Client: My target is a YdhG-like domain-containing protein from Tissierella: MQESVKLKTIDEYIGTCSEEIQPKLRKLRQIILDASPELTEKISWNMPTFYFKGNVIHFAAHKRHIGLYCGAETVKVFSNILHSYKTSNGTIQISNDRELDIDLIQNIVRFNIEGNRNK

The starting binder is this nanobody: EVQLQASGGGLVQAGGSLRLSCAASGSILSVLGMAWYRQSPGKERELVAKSMDGDTDYADSVKGRFTISNDAAKNTVDLQMNSLKPEDTAVYYCNALVEIEEGGGFVLLEVWGQGTQVTVSS

Predicted structure:
């Protein structure tokens, strides 16, 4: 677990990413936070992680895309409006060239928040 | 409970090859990523190769010699190690980020396997 102890904040994570993608990652972080004031943020598996009574969503930067991890059930629920995205393993791939869809991301986040709330 | 089982280590002469394999078992909803780390005595554990979302990343010291491959349907990740050097000698650990169902929601777990020794002789 020595690698995970070195990154403590989402700002630290973003600072390790390429300078070209950093503004988009900061925008994504804010879009997620704006979905609900109930969210807290942390690092899990060296990834930005957002929490409310359980993990709600994570993201990670990859070479050509941002991975938005929201869980396998959620990807299945939203599948009808995810046709133009690549999806796998509970992850939505957002190409680095693609604009962030604020409404989609926030609807996914709120869906997971309500799932955790009803536990 | 999720467990990672690593195998394929051993003793090999410099220039040789080994293939490490890691399998995840247990109640797993999905696998987000899998990786190989290594640790030599007295040094920190270091990333060797990572596979996540169809993307791969390698430490500079192994690029061109090692290849990570994964099978998401089988929850396995392999590390093909070619052109081995004595400095590749280490305990190799597999590591995964997995989704499990717990308490009506989802939980992500970082899981580590037991190490497997790779020894490269000159």
């Amino acid at each position: 677990m020595q690698e995970s102890v070195k990154l403590k904040t989402i700002d630290e994570y973003i600072g390790t990413c390429s300078e070209e993608i950093q503004p988009k990652l900061r925008k994504l972080r804010q879009i997620i936070l704006d979905a609900s004031p109930e969210l807290t943020e942390k690092i899990s598996w060296n990834m930005p992680t957002f929490y409310f009574k359980g993990n709600v969503i994570h993201f990670a930067a990859h070479k050509r895309h941002i991975g938005l991890y929201c869980g396998a059930e959620t990807v299945k629920v939203f599948s009808n409006i995810l046709h133009s995205y690549k999806t796998s393993n509970g992850t939505i791939q957002i190409s680095n060239d693609r604009e962030l869809d604020i409404d989609l991301i926030q609807n996914i986040v709120r869906f997971n928040i309500e799932g955790n709330r009803n536990k | 409970e999720v467990q990672l089982q690593a195998s394929g280590g051993g003793l090999v002469q410099a220039g040789g090859s080994l293939r490490l394999s890691c399998a995840a078992s247990g109640s797993i909803l999905s696998v987000l990523g899998m990786a190989w780390y290594r640790q030599s005595p007295g040094k920190e554990r270091e990333l060797v190769a990572k596979s996540m979302d169809g993307d791969t990343d390698y430490a500079d010291s192994v690029k061109g010699r090692f290849t990570i491959s994964n099978d998401a349907a089988k929850n396995t990740v392999d590390l093909q190690m070619n052109s081995l050097k004595p400095e590749d000698t280490a305990v190799y650990y597999c590591n995964a980020l997995v989704e499990i169902e717990e308490g009506g929601g989802f939980v992500l777990l970082e899981v580590w396997g037991q190490g497997t020794q790779v020894t490269v002789s000159s």

Where does it sit?

Consultant: Across target strands carrying M47, H58, Y69 and Q93, and loops carrying W45, N55, H62 and K119. Numbering runs sequentially along each chain, without an antibody scheme. All structures and binding effects here are computed predictions, not experimental findings.

Client: What does M52->L + G105->S do to the binder? M52 in CDR2 rests against target W45, M47 and H62, while G105 in CDR3 grazes target N116 and K119.

Consultant: Predicted affinity is about level, so the start remains the parent sequence, the best design so far. L52 trades target M47 for Y69, and S105 hydrogen-bonds to target N116. The pose shifts, and contacts gained and lost may cancel.

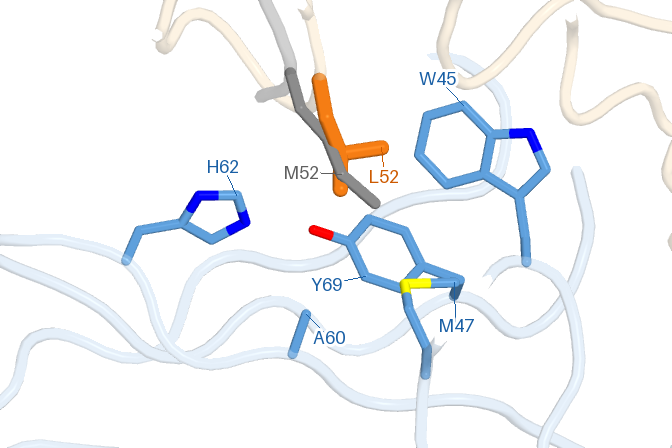
M52->L, with the old side chain gray, the new one orange, and target W45, M47, H62 and Y69 blue. The close-ups each come from a single predicted structure, whose polar contacts are dashed; only those that persist from model to model count as bonds in the text.

Client: And G33->V + L97->R? G33 in CDR1 only brushes target W45, and L97 in CDR3 lies against it.

Consultant: Predicted affinity falls sharply, and no reliable pose emerges. Valine may crowd the tryptophan, or arginine may bury a charge beside its ring.

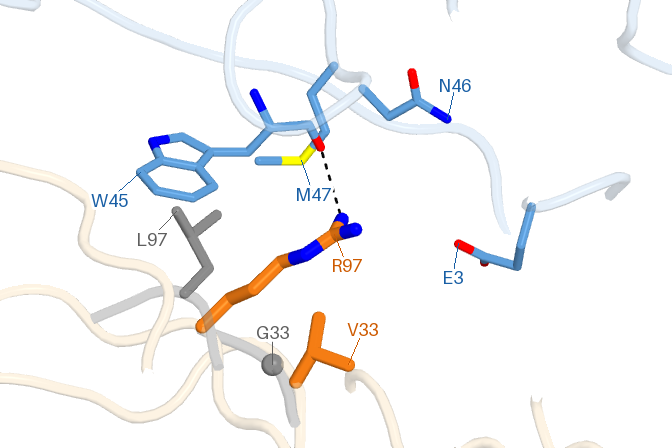
G33->V + L97->R near target W45, N46 and M47.

Client: What about L32->Y + M52->L? L32 in CDR1 touches target Y69, and M52 meets target W45, M47 and H62.

Consultant: This variant is predicted to bind more tightly and becomes the parent sequence. Y32 keeps target Y69 and reaches G90 and T91, while L52 retains W45 and H62. The larger ring probably covers more surface, though neither mutation appears alone.

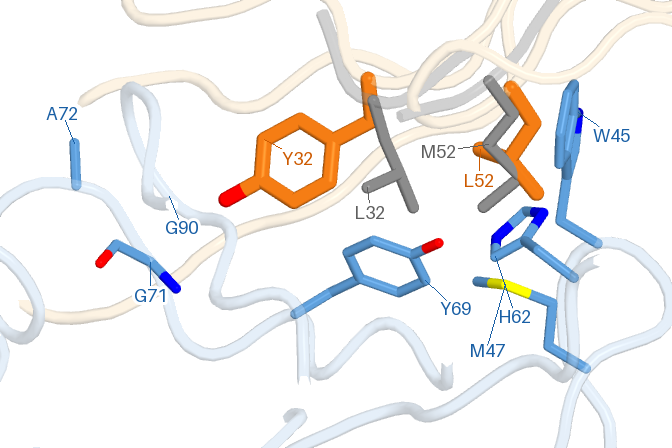
L32->Y + M52->L with target W45, H62, Y69 and G90.

Client: How does S30->N + D53->L fare? S30 in CDR1 touches target N89. D53 in CDR2 sits against target H62 and Y69 and hydrogen-bonds to H65, Y69 and Q93.

Consultant: It is predicted to bind far more weakly, with no dependable placement. Leucine's side chain cannot hydrogen-bond, so it plausibly leaves that polar patch unsatisfied, though N30 may contribute.

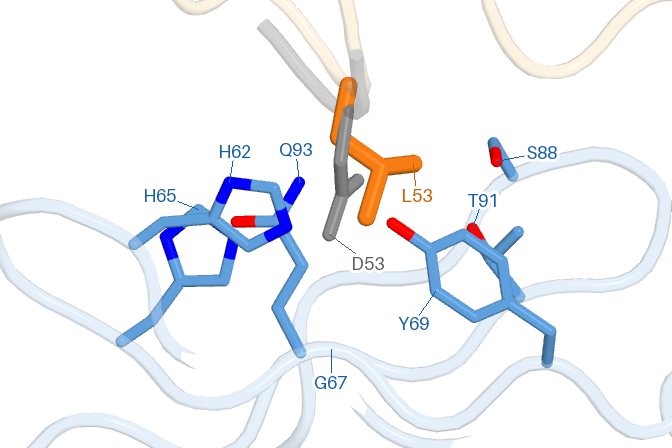
D53->L among target H62, H65, Y69 and Q93.

Client: And A59->L + L108->P? A59 in CDR2 skims target M1, and L108 in CDR3 leans on target H58.

Consultant: Predicted affinity falls. L59 finds no lasting partner. P108 makes a backbone hydrogen bond to target N55, but neither it nor binder F106 now contacts target H58. Uncovering that histidine may be the cost.

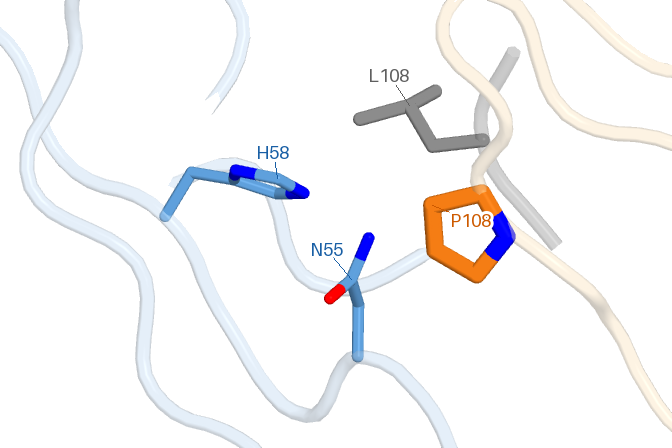
L108->P beside target N55 and H58.

Client: What happens with G33->S + L97->G? G33 lies at the fringe of target W45, and L97 presses on it.

Consultant: Predicted affinity falls steeply, and the binder has no convincing pose. Losing leucine could expose the tryptophan. Alternatively, position 33 may have no room for a side chain, which would also fit the valine variant.

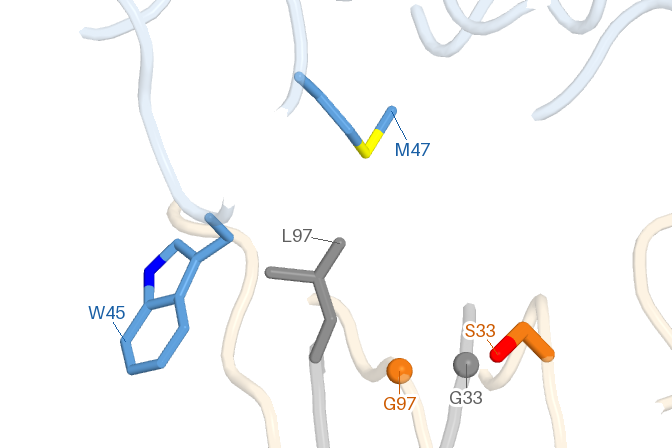
G33->S + L97->G near target W45 and M47.

Client: Consider Y32->E + G103->D. Y32 covers target Y69, G90 and T91, while G103 in CDR3 hardly reaches target K119.

Consultant: The variant is predicted to bind much more weakly and cannot be placed with confidence. Glutamate is probably a poor substitute for a ring against target Y69, and aspartate could restrict the bend of CDR3.

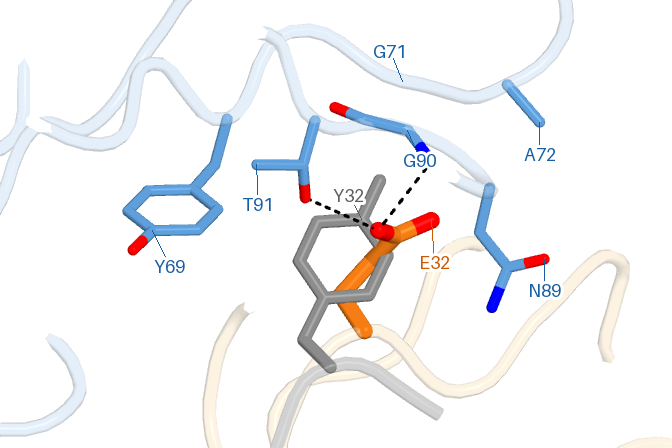
Y32->E with target Y69, G90 and T91.

Client: What of L97->Y + V107->E, both in CDR3? L97 contacts target W45, and V107 just grazes target K119.

Consultant: Predicted affinity rises, and both mutations join the parent sequence. Y97 lies against target W45, M47 and H58 and hydrogen-bonds to H58. E107 forms a salt bridge with target K119. A ring with a polar tip seems suited to that mixed surface, and the charge pairing may help too.

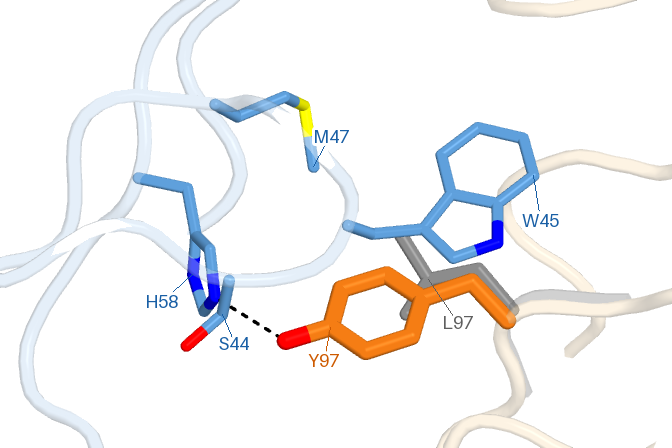
L97->Y with target W45, M47 and H58.

Client: And N95->H + F106->L in the same loop? N95 hydrogen-bonds to target W45, and F106 spreads over target N55, V56, Y69, C70 and G71.

Consultant: There is a large fall in predicted affinity. H95 still bonds to target W45, but L106 leaves the phenylalanine's patch, making only a backbone hydrogen bond to target K119. Lost aromatic packing looks the likelier cause.

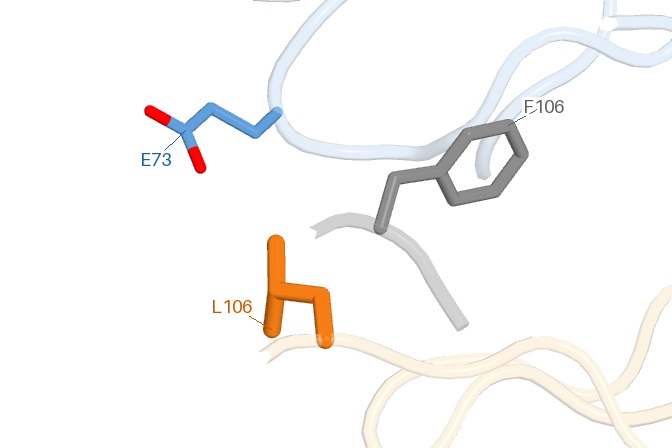
F106->L near target E73, with the old binder laid onto the new pose.

Client: What about I100->V + L109->E? Neither CDR3 residue touches the target consistently.

Consultant: This one is predicted to bind more tightly and takes over as the parent sequence. V100 and E109 also lack steady partners, and binder Y32 loses a hydrogen bond to the backbone of target G90. The contacts do not explain the gain.

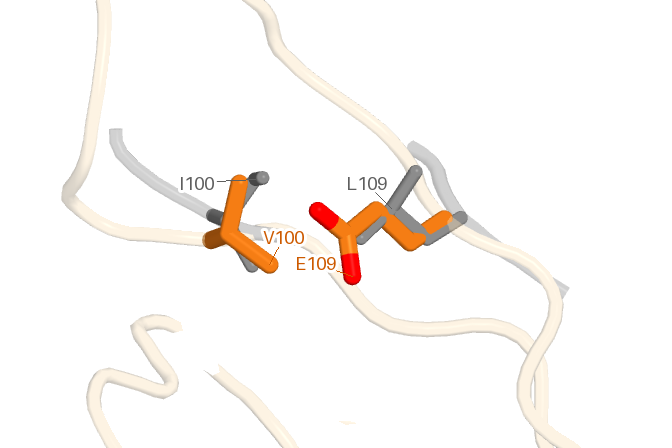
I100->V + L109->E, with no target residue close enough to draw.

Client: How about A35->M + Y97->M? A35 in CDR1 brushes target W45, while Y97 contacts target W45, M47 and H58, hydrogen-bonding to the histidine.

Consultant: The variant is predicted to bind more weakly. Both methionines touch target W45, and M97 keeps target M47 but loses H58. Extra nonpolar contact at the tryptophan apparently does not replace tyrosine's ring and hydroxyl.

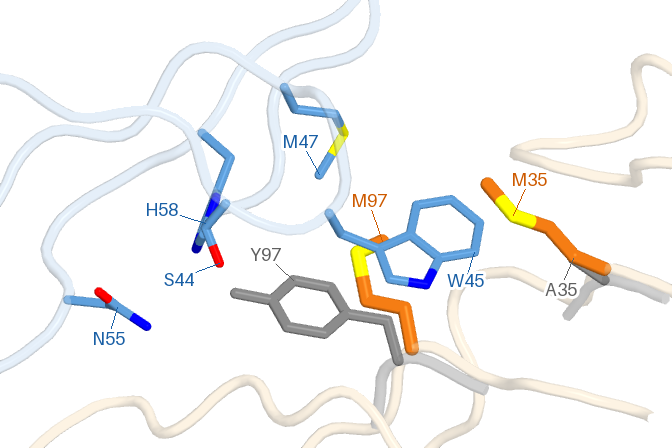
A35->M + Y97->M with target W45, M47 and H58.

Client: And E99->D + F106->K in CDR3? E99 touches target G71 and hydrogen-bonds to the backbone of A72. F106 occupies the patch around target V56 and C70.

Consultant: Predicted affinity falls a long way. D99 holds no stable contact, and K106 moves to target N112. Aspartate may be too short to reach, and charged lysine probably suits the patch less than a flat nonpolar ring.

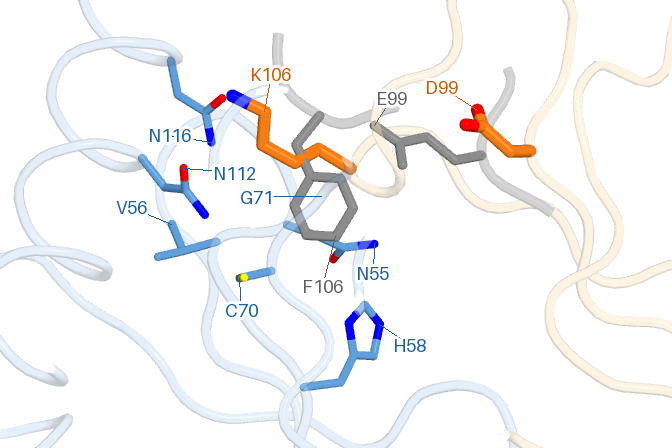
E99->D + F106->K with target V56, C70, G71 and N112.

Client: What does K50->M + L108->Q do? K50 in CDR2 lies along target W45, and L108 meets target N55 and H58.

Consultant: Predicted affinity is essentially unchanged, and the parent sequence stays. M50 keeps target W45, while Q108 keeps leucine's partners and adds a hydrogen bond to N55. Both positions may depend more on filling space than on charge or polarity.

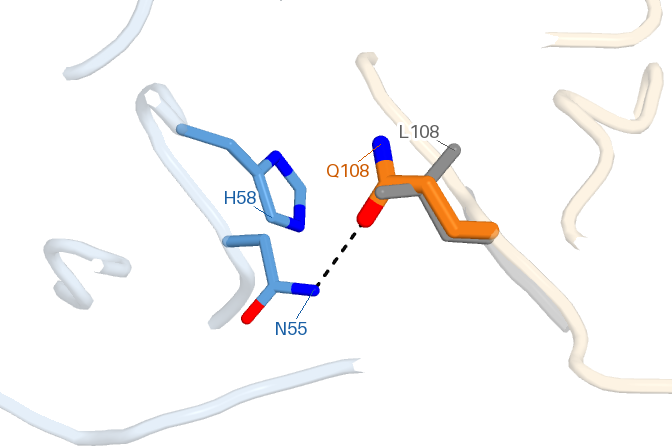
L108->Q beside target N55 and H58.

Client: And L52->A + E107->D? L52 sits against target W45 and H62, and E107 pairs with target K119.

Consultant: That variant is predicted to bind far more weakly. A52 retains only target W45, D107 loses the salt bridge, and binder D53 loses its hydrogen bond to target Y69. Both replacements are shorter, so insufficient reach is a reasonable reading.

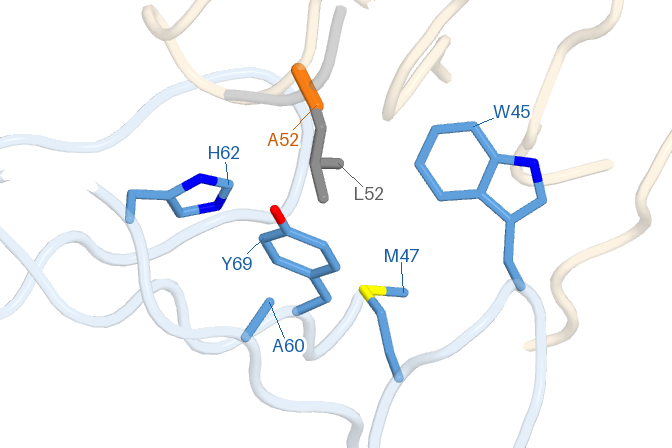
L52->A with target W45, H62 and Y69.

Client: What about N95->L + A96->P in CDR3? N95 hydrogen-bonds to target W45, which A96 scarcely touches.

Consultant: Predicted affinity falls heavily, leaving no trustworthy pose. Leucine removes a polar partner for the tryptophan, and proline may distort the base of CDR3. Either could be responsible.

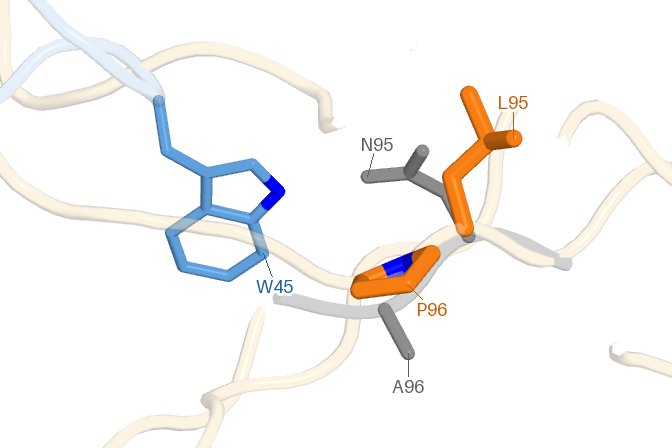
N95->L + A96->P near target W45, with the variant laid onto the earlier design's pose.

Client: And L29->I + Y97->G? L29 in CDR1 skims target N89, and Y97 spans target W45, M47 and H58.

Consultant: Here predicted affinity falls. I29 gains a backbone hydrogen bond to target N89, but G97 merely grazes W45. Binder F106 and L108 pick up target H58 and W45 respectively, perhaps partly making up for the missing ring.

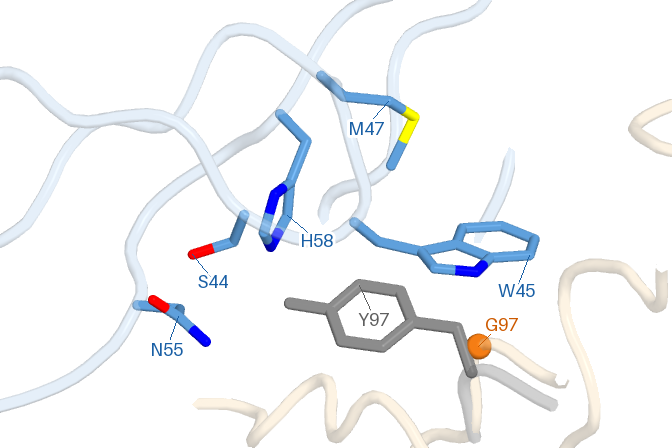
Y97->G with target W45, M47 and H58.

Client: Which design comes out best overall?

Consultant: The one carrying L32->Y + M52->L + L97->Y + I100->V + V107->E + L109->E. It is predicted to bind far more tightly than the start, with moderate confidence in the modelled interface. Its sequence is: EVQLQASGGGLVQAGGSLRLSCAASGSILSVYGMAWYRQSPGKERELVAKSLDGDTDYADSVKGRFTISNDAAKNTVDLQMNSLKPEDTAVYYCNAYVEVEEGGGFELEEVWGQGTQVTVSS

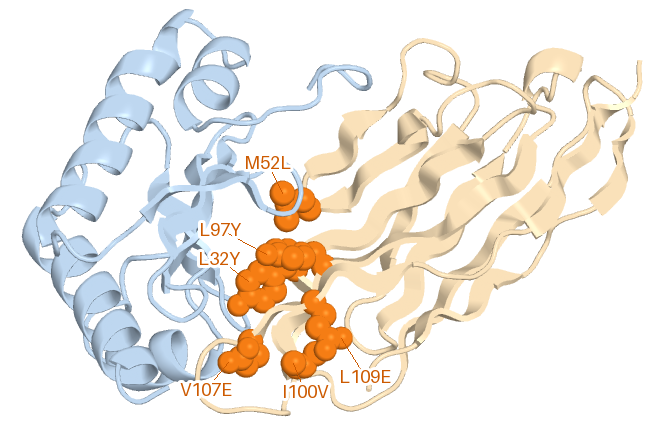
The whole final complex, with the target pale blue, the binder pale orange and side chains that differ from the start as orange spheres.

Client: What does this target want from a binder?

Consultant: The mutations come in pairs, so individual roles are inferred. The predictions favor aromatic binder residues: Y32 against target Y69 and G90, Y97 across target W45, M47 and H58, and F106 on the patch around target V56 and C70. They also favor a sizeable nonpolar side chain at binder position 52, spanning target W45 and H62.

Around these, they favor polar binder residues that reach their partners: D53 for target H65, Y69 and Q93, N95 for target W45, E99 for the backbone of target A72, and E107 for target K119. Binder positions 50 and 108 tolerate methionine and glutamine respectively, while V100 with E109 is favored for no evident reason.

The predictions argue against removing those rings, shortening binder residues 52, 99 or 107, putting leucine at 53 or 95, adding a side chain at 33, or placing proline at 96 or 108.